# Edits to a nanobody against a bacterial metallopeptidase family protein

Target, a metallopeptidase family protein from bacteria: MVNLSQKEFDRMVHLAIRRIPEAIRKQLHNIIITVQRRPSRKLLAELDLPADEPLLGIFQGTPLTERSATVPPLYPDTIFLFQEPLEAMCANLEELQLEIEITVVHEVAHYLGMGEAELAALGYE

Starting nanobody binder, numbered sequentially along the chain: QVQLQESGGGLVQAGGSLRLSCAASGNIFSTDAMGWYRQAPGKEREFVAAINGFGTTNYADSVKGRFTISRDNAKNTVYLQMNSLKPEDTAVYYCASIYRGYWGQGTQVTVSS

Co-folded model of the target and the binder:
């Protein structure tokens, strides 16, 4: 069972992102990638997913809530990675690095509307 | 399009065994994590088991030691071996592609007491 500190996990995410092909990685310039320990029950309910769903990651591209007319900050598009589910799906660090890479790639693909053939051509079949 | 088709459900007595299969059209899930979920009437869908592309497995506590998920990538098929079945295992069982979000239509498993 993989069980990393948050700092070690963050380093693994960095390494995984560097392995992503340029065609996909360039899309991450406008996307924040952040790590949470596990998906909240509120998030799972909002997504209509089971409370015990081992959600690995999720893209959220909605601007932060409506501000008053005079306070207009917008949050950037964000990919959340969930450390505990990702670690639970992996037997070792090599598997974890690849699972993080695949999670990010699929979340970017959903954001961009990339098809299965396009993903397969980049090695994500 | 990837289609997932479950089979192997049916009626079984408590303490019995059943093996579910999930066949996928195409090879699209060779790197995907595949999972089994279940939903009893009037209840929320719940996670049962998952297996990643390397064959590493993860199970819900309620089925640990009784259920075994496996995959055969050459046949594009995922299995769920269910042993020591209990009436509370009665549900429609769904196969899913976790990363790609494809779901099967489900297969009914009924465990009589």
């Amino acid at each position: 069972m993989v069980n990393l500190s948050q700092k070690e996990f963050d380093r693994m995410v960095h390494l995984a992102i560097r392995r992503i092909p340029e065609a996909i990685r360039k899309q991450l310039h406008n996307i924040i990638i952040t790590v949470q320990r596990r998906p909240s029950r509120k998030l799972l309910a909002e997504l209509d997913l089971p409370a015990d769903e081992p959600l690995l990651g999720i893209f959220q591209g909605t601007p932060l809530t409506e501000r008053s007319a005079t306070v207009p900050p917008l949050y950037p598009d964000t990919i959340f990675l969930f450390q505990e589910p990702l670690e639970a799906m992996c037997a070792n660090l090599e598997e974890l690095q690849l699972e993080i890479e695949i999670t990010v790639v699929h979340e970017v693909a959903h954001y961009l509307g990339m098809g299965e053939a396009e993903l397969a051509a980049l090695g994500y079949e | 399009q990837v289609q997932l088709q479950e089979s192997g459900g049916g009626l079984v007595q408590a303490g019995g065994s059943l093996r579910l299969s999930c066949a996928a059209s195409g090879n699209i899930f060779s790197t995907d994590a595949m999972g089994w979920y279940r939903q009893a009437p009037g209840k929320e869908r719940e996670f049962v088991a998952a297996i990643n592309g390397f064959g590493t497995t993860n199970y819900a506590d309620s089925v640990k030691g009784r259920f075994t998920i496996s995959r055969d990538n050459a046949k594009n098929t995922v299995y769920l071996q269910m042993n020591s079945l209990k009436p509370e295992d009665t549900a429609v069982y769904y196969c899913a592609s976790i990363y790609r979000g494809y779901w099967g239509q489900g297969t009914q498993v009924t465990v009589s007491s």

All structures and outcomes here are computed predictions, and none has been tested experimentally.

## 1. I51L and Y99V

The starting binder is the first template. Its I51 grazes target M89, while its Y99 rests against target L56, I102, T103 and H106 and hydrogen-bonds to E99 and T103. The predicted effect of I51L with Y99V is strongly unfavorable for binding. No reliable pose emerges. Valine may be too short to replace the tyrosine, but the edits cannot be judged separately.

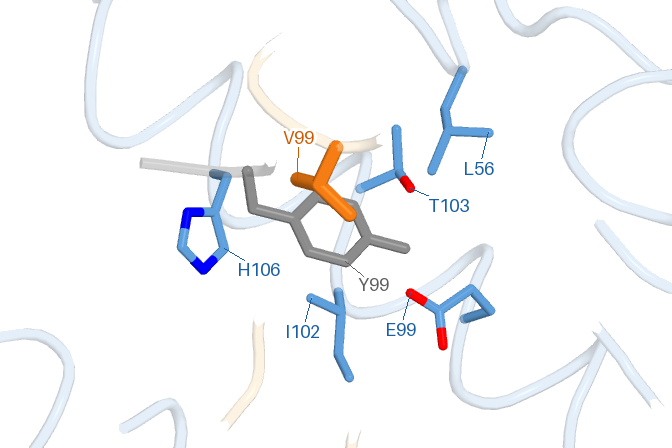
Y99V near target L56, E99, I102, T103 and H106, with the old side chain gray, the new one orange and target residues blue. Dashes in these pictures mark polar contacts in a single prediction; the text goes by what most predictions agree on, which may be fewer bonds.

## 2. I51V and R100S

Binder I51 lies at the edge of target M89. Binder R100 forms a salt bridge with target E116, lies against H106 and hydrogen-bonds to the backbone of Y124 and E125. Versus the template, this variant is predicted to be a much weaker binder. It cannot be placed with confidence. Serine lacks arginine's reach and charge, a plausible cause, although I51V may contribute.

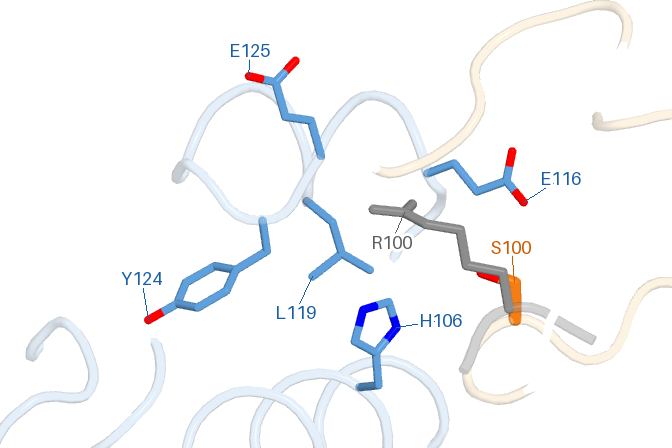
R100S with target H106, E116, L119, Y124 and E125.

## 3. I51Y

Tyrosine replaces binder I51, which only brushes target M89. The computed verdict is an impaired binder. The pose is uncertain, and so slight an original contact does not explain the loss. This position usually faces into a nanobody's fold, so a large ring might disturb the CDR2 loop.

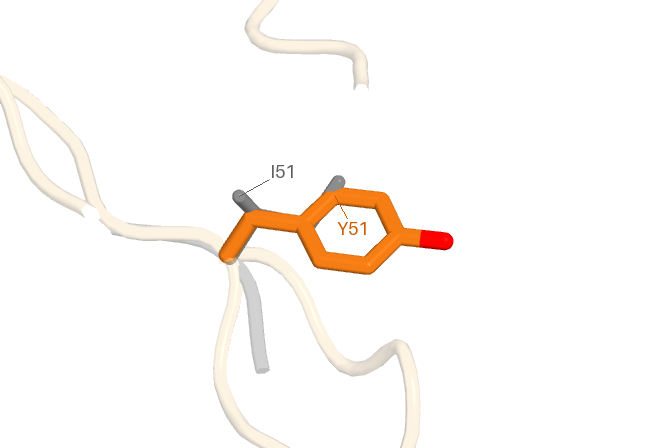
I51Y laid onto the template's pose, with no target residue close enough to draw.

## 4. G53I

Binder G53, in marginal contact with target E99, becomes isoleucine. For binding to the target, G53I is predicted to be highly detrimental. No dependable complex results. Glycine permits tight backbone turns and takes little room, and a branched side chain may strain or crowd CDR2.

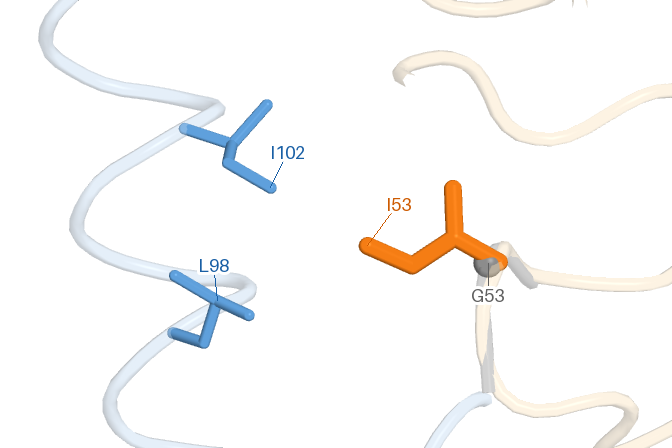
G53I beside target L98 and I102.

## 5. Y99L and G101W

In CDR3, binder Y99 contacts target L56, I102 and H106 and hydrogen-bonds to E99 and T103, whereas binder G101 has no consistent partner. The predicted effect of Y99L with G101W is favorable for binding, and this variant becomes the template.

Binder L99 retains contact with target L56 and H106 without the hydrogen bonds, and binder I98 now also meets L56. The new W101 makes no steady contact. The loop may settle better against this largely nonpolar patch, though neither edit can be credited alone.

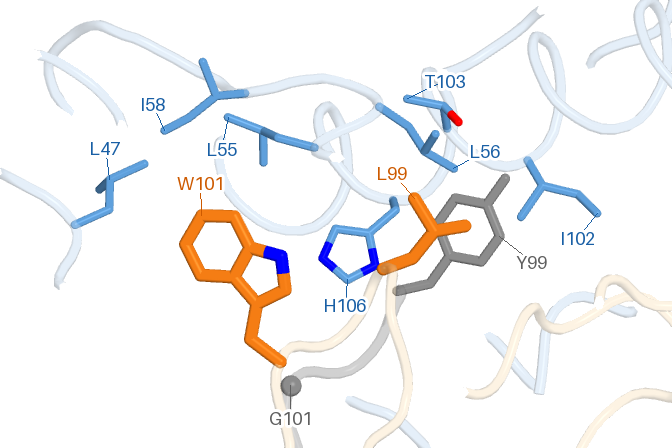
Y99L and G101W with target L47, L55, L56, I58, I102, T103 and H106.

## 6. F29I and T56I

Binder F29 skims target E125, and binder T56 sits against target C90 and A91 while hydrogen-bonding to E95. Against the template, the variant with both isoleucines is expected to bind far more weakly. Its placement is unresolved. Removing the hydroxyl that serves target E95 is a likely cost, but the share of F29I is unknown.

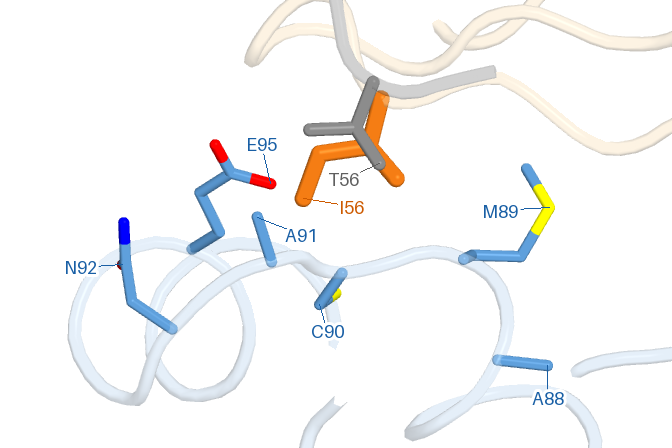
T56I laid onto the template's pose, near target M89, C90, A91 and E95.

## 7. F54H

Histidine replaces binder F54, whose ring lies against target E95 and L98. The prediction is a severely impaired binder, with no trustworthy pose. A smaller, more polar ring probably makes a poorer cover for target L98 and the aliphatic part of E95.

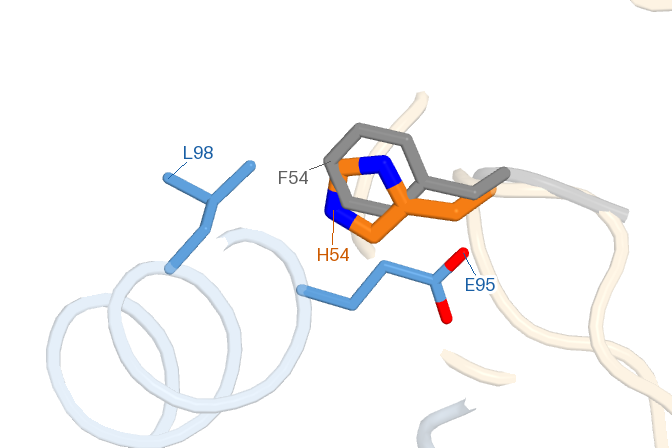
F54H laid onto the template's pose, beside target E95 and L98.

## 8. N52D

Binder N52, which hydrogen-bonds to target E95 and the backbone of M89, becomes aspartate. For binding, N52D is modelled as very detrimental. The complex is no longer well defined. Aspartate has nearly the same shape, but it gives up the amide's hydrogen-bond donor and would put a negative charge beside target E95, which probably explains the loss.

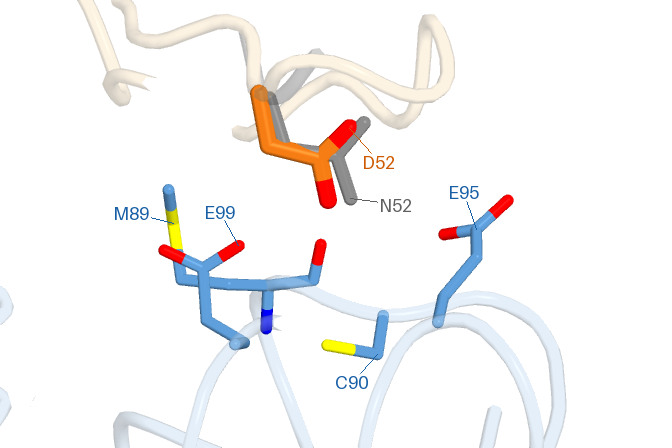
N52D laid onto the template's pose, with target M89, C90, E95 and E99.

## 9. L99A

Binder L99, in contact with target L56 and H106, is cut back to alanine. The computed effect on binding is strongly unfavorable. No convincing pose remains. A methyl group presumably cannot reach the surface that leucine covers, which suggests that this position needs a longer side chain.

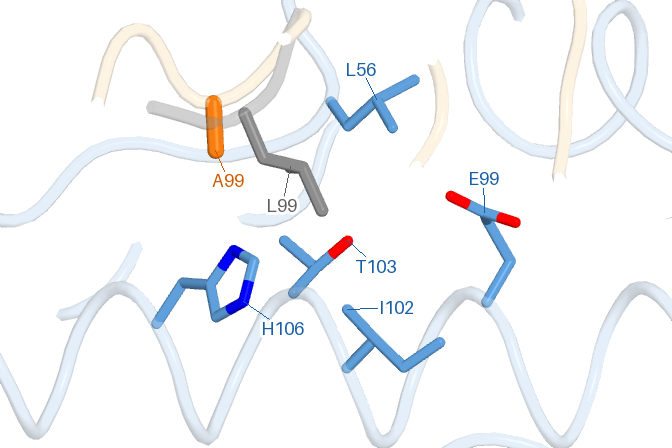
L99A with target L56, E99, I102, T103 and H106.

## 10. R100G

Glycine replaces binder R100, which holds no steady target contact in the current template. Relative to that template, the R100G variant is predicted to be much the weaker binder. Its pose is uncertain, and the contacts do not explain the result. Glycine may make CDR3 too flexible, or the arginine may offer a looser attraction to the acidic surface nearby.

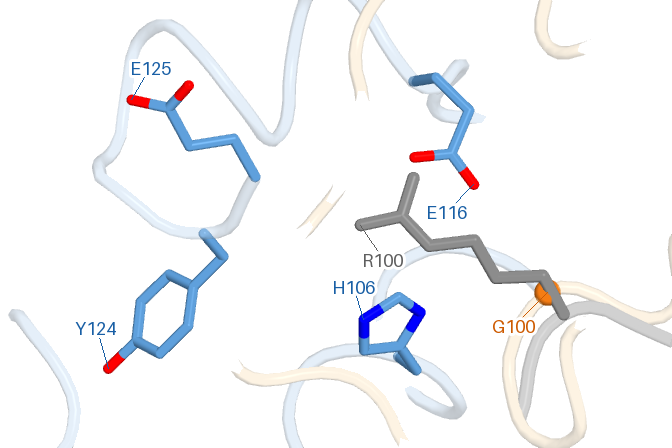
R100G with target H106, E116, Y124 and E125.

## 11. N52D and L99I

Binder N52 hydrogen-bonds to target E95 and the M89 backbone, and binder L99 touches target L56 and H106. The modelled verdict on N52D with L99I is a greatly impaired binder. It has no reliable placement. Because N52D alone causes a large loss on this template, the variant says little about isoleucine at position 99.

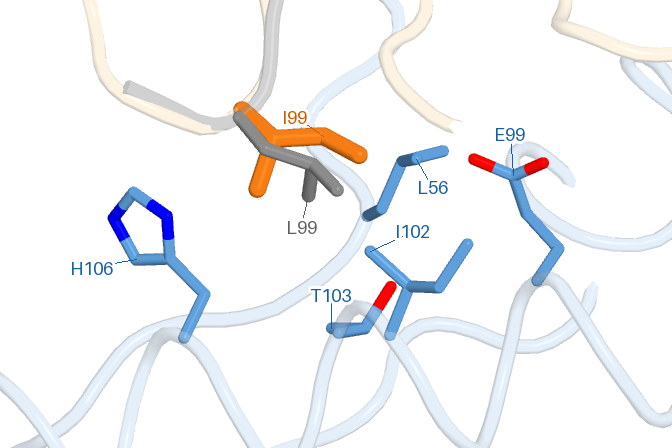
L99I laid onto the template's pose, with target L56, E99, I102, T103 and H106.

## 12. R100T

Binder R100, without a persistent partner on the target, becomes threonine. For binding to the target, R100T is expected to be highly detrimental. No clear pose is available to explain why. Since threonine fares poorly as well as glycine, flexibility alone seems insufficient, and side-chain size or charge probably matters.

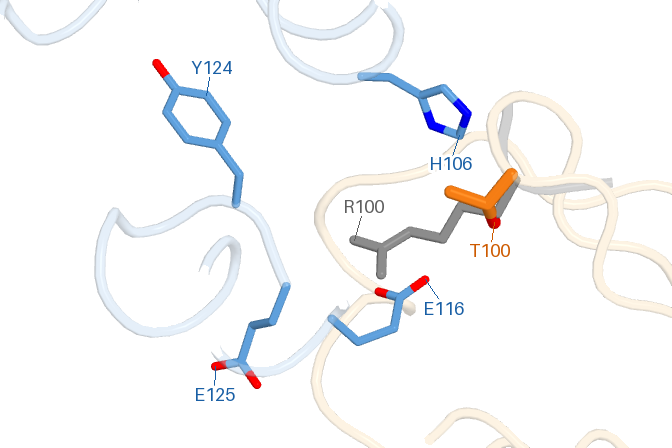
R100T laid onto the template's pose, with target H106, E116, Y124 and E125.

## 13. I98R and R100Y

Binder I98 rests on target L56, while binder R100 has no stable contact. The predicted effect of I98R with R100Y is favorable for binding, and both edits enter the template.

Binder R98 forms a salt bridge with target E53 and hydrogen-bonds to the P54 backbone, and binder Y100 lies against target H106 and E116. Elsewhere, binder R45 gains contact with target P50, and binder N52 and N58 pack against target M89. The gain plausibly comes from pairing a positive charge with an acidic loop while seating a broad ring at position 100, though the contributions are not separated.

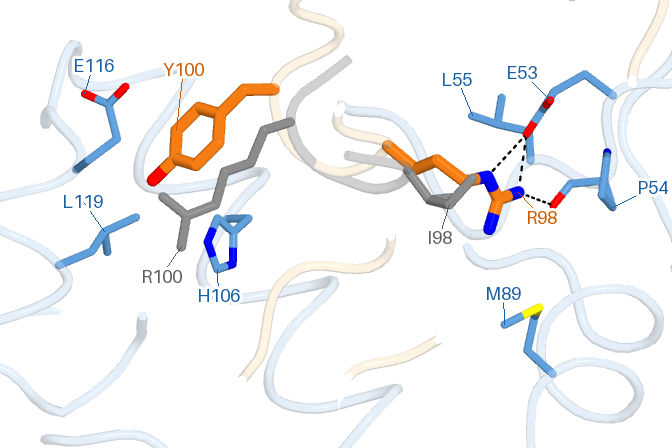
I98R and R100Y with target E53, P54, L55, M89, H106, E116 and L119.

## 14. T31R and F54K

Binder T31 touches target I102 and hydrogen-bonds to the backbone of E125, and binder F54 covers target E95 and L98. Versus the template, this variant is predicted to be the weaker binder.

Binder R31 still touches target I102 but bonds to the G123 backbone instead, while binder F29 gains a backbone hydrogen bond to target E125. Binder K54 meets target E95 without forming a salt bridge and loses L98. The added charges apparently fail to repay the lost contacts, and either edit could be responsible.

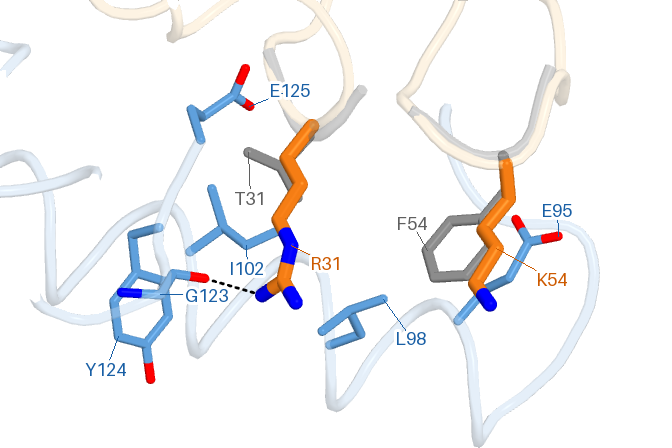
T31R and F54K with target E95, L98, I102, G123, Y124 and E125.

## 15. D32E and L99E

Binder D32 lightly contacts target H106 and E125, and binder L99 leans on target H106. With glutamate at both positions, the computed verdict is a roughly equivalent binder, so the template is unchanged.

Binder E32 has no steady contact. The glutamate at binder position 99 packs against and hydrogen-bonds to target H106, but sits near the like charges of target E99 and E107. Packing is lost between binder Y100 and target H106, and between binder Y102 and target E116. The new hydrogen bond may roughly offset these costs.

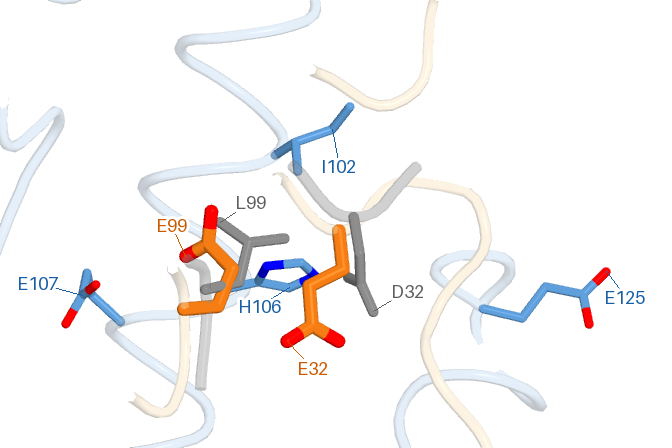
D32E and L99E with target I102, H106, E107 and E125.

## 16. T56S

Serine replaces binder T56, which lies against target M89, C90 and A91 and hydrogen-bonds to E95. For binding to the target, T56S is predicted to be highly beneficial, and the variant becomes the template.

Binder S56 keeps the hydrogen bond to target E95 and sheds the packing. The contacts alone do not explain so large a gain. One possibility is that threonine's methyl group crowds the target surface, and that serine presents the same hydroxyl with less strain.

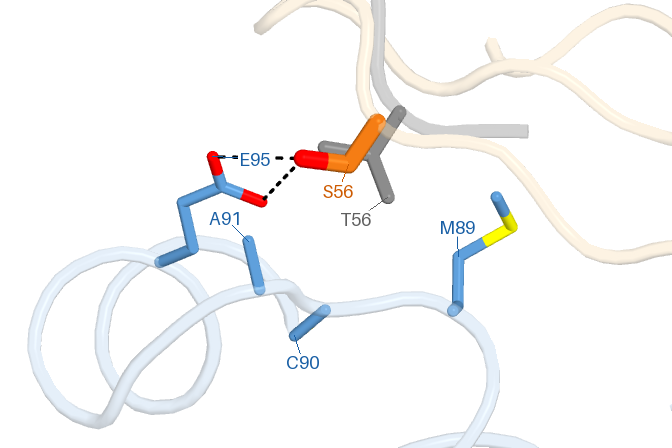
T56S with target M89, C90, A91 and E95.

## 17. A33V and S56Y

Binder A33 just reaches target E99, and binder S56 hydrogen-bonds to target E95. The modelled effect of A33V with S56Y is strongly unfavorable for binding.

Binder V33 only grazes target L56, M89 and E99. Binder Y56 lies across target M89, C90 and A91, but neither it nor binder N52 hydrogen-bonds to target E95. Binder W101 loses a contact it had acquired with target L55, while binder T31 gains one with target Y124. The bulky ring probably disrupts the bonding around E95, although A33V may share the blame.

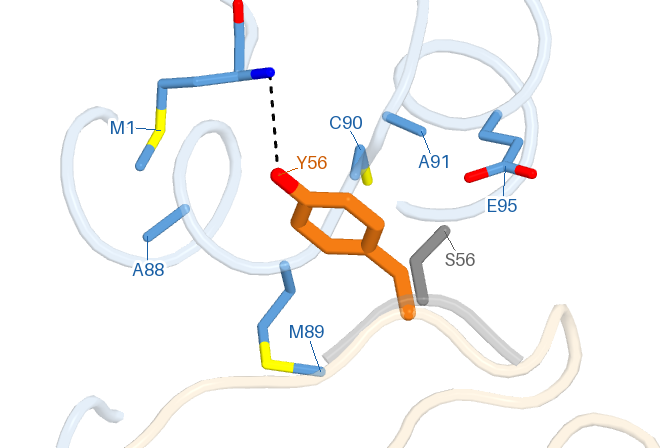
S56Y with target M1, A88, M89, C90, A91 and E95.

## 18. I51L and F54R

Binder I51 brushes target M89, and binder F54 rests on target E95 and L98. Compared with the template, this variant is expected to bind far more weakly.

Binder L51 keeps the same faint contact. Binder R54 retains target L98 and forms a salt bridge with target E99, but no longer packs against E95. The salt bridge may be a poor substitute for the aromatic ring, or I51L may subtly reshape CDR2.

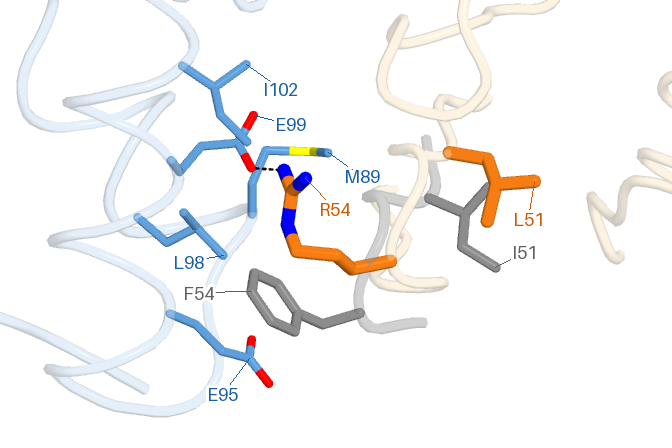
I51L and F54R with target M89, E95, L98, E99 and I102.

## 19. N52Y

Tyrosine replaces binder N52, which lies against target M89 and hydrogen-bonds to its backbone and to E95. The predicted verdict is a severely impaired binder.

Binder Y52 contacts target L56 and M89 but makes none of asparagine's hydrogen bonds. Binder S56 gains a bond to the target M89 backbone, yet binder A50 loses its packing with target M89, as do binder F54 with target E95 and binder W101 with target L55. Together with N52D, this suggests that the site needs a compact, neutral hydrogen-bond donor.

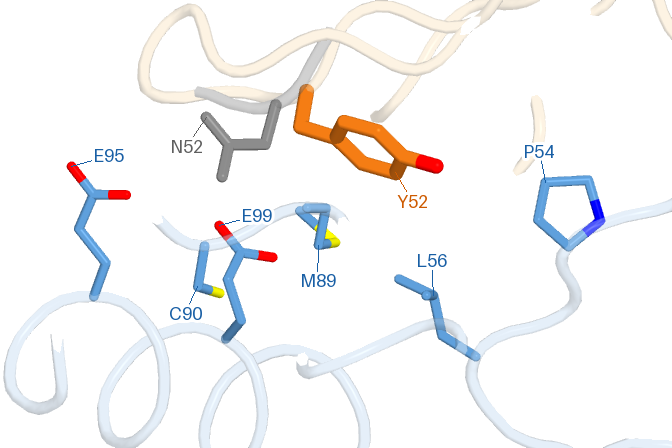
N52Y with target P54, L56, M89, C90, E95 and E99.

## What the target wants from a binder

The best design is variant 16, which carries T56S, I98R, Y99L, R100Y and G101W. It is predicted to bind far better than the starting nanobody, with a confidently modelled interface.

Its sequence: QVQLQESGGGLVQAGGSLRLSCAASGNIFSTDAMGWYRQAPGKEREFVAAINGFGSTNYADSVKGRFTISRDNAKNTVYLQMNSLKPEDTAVYYCASRLYWYWGQGTQVTVSS

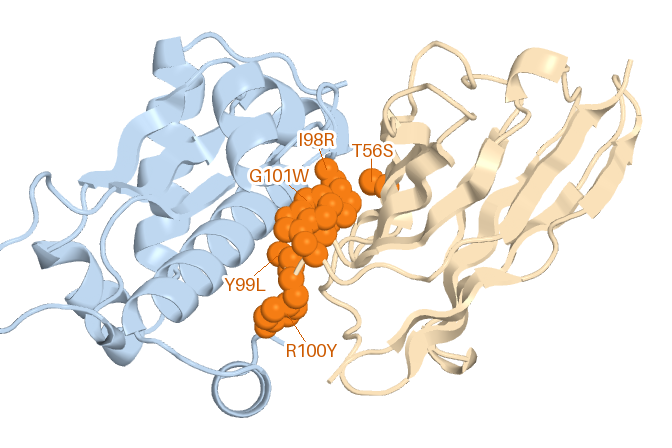
The whole final complex, with the target pale blue, the binder pale orange and the side chains that differ from the start shown as orange spheres.

In CDR2, the predictions favor compact hydrogen-bond donors directed at target E95: asparagine at binder position 52, which also engages the target M89 backbone, and serine at 56. Between them, they favor phenylalanine at 54 over target E95 and L98. Binder I51 and G53 are best retained despite their faint contacts, probably because they shape the loop.

In CDR3, the favored combination places binder R98 against target E53 and P54, binder L99 against target H106, and binder Y100 against target H106 and E116. Binder W101 covers target L49, E53 and L55. These edits arrive in pairs, so their individual worth is uncertain. Unchanged residues complete the interface: binder F29 and T31 hold the region around target E125, binder Y102 hydrogen-bonds to target E116, and framework Y37, R45 and F47 meet the target loop from P50 to P54.

The predictions argue against short side chains at binder positions 99 and 100, an acid or a large ring at 52, and polar replacements at 54. Bulk at 56 also looks unfavorable, though it is tested only in paired edits. Although the target site is acidic, adding positive charge does not by itself ensure better predicted binding, and it appears best placed where it forms a salt bridge while leaving the contacts around target E95 intact.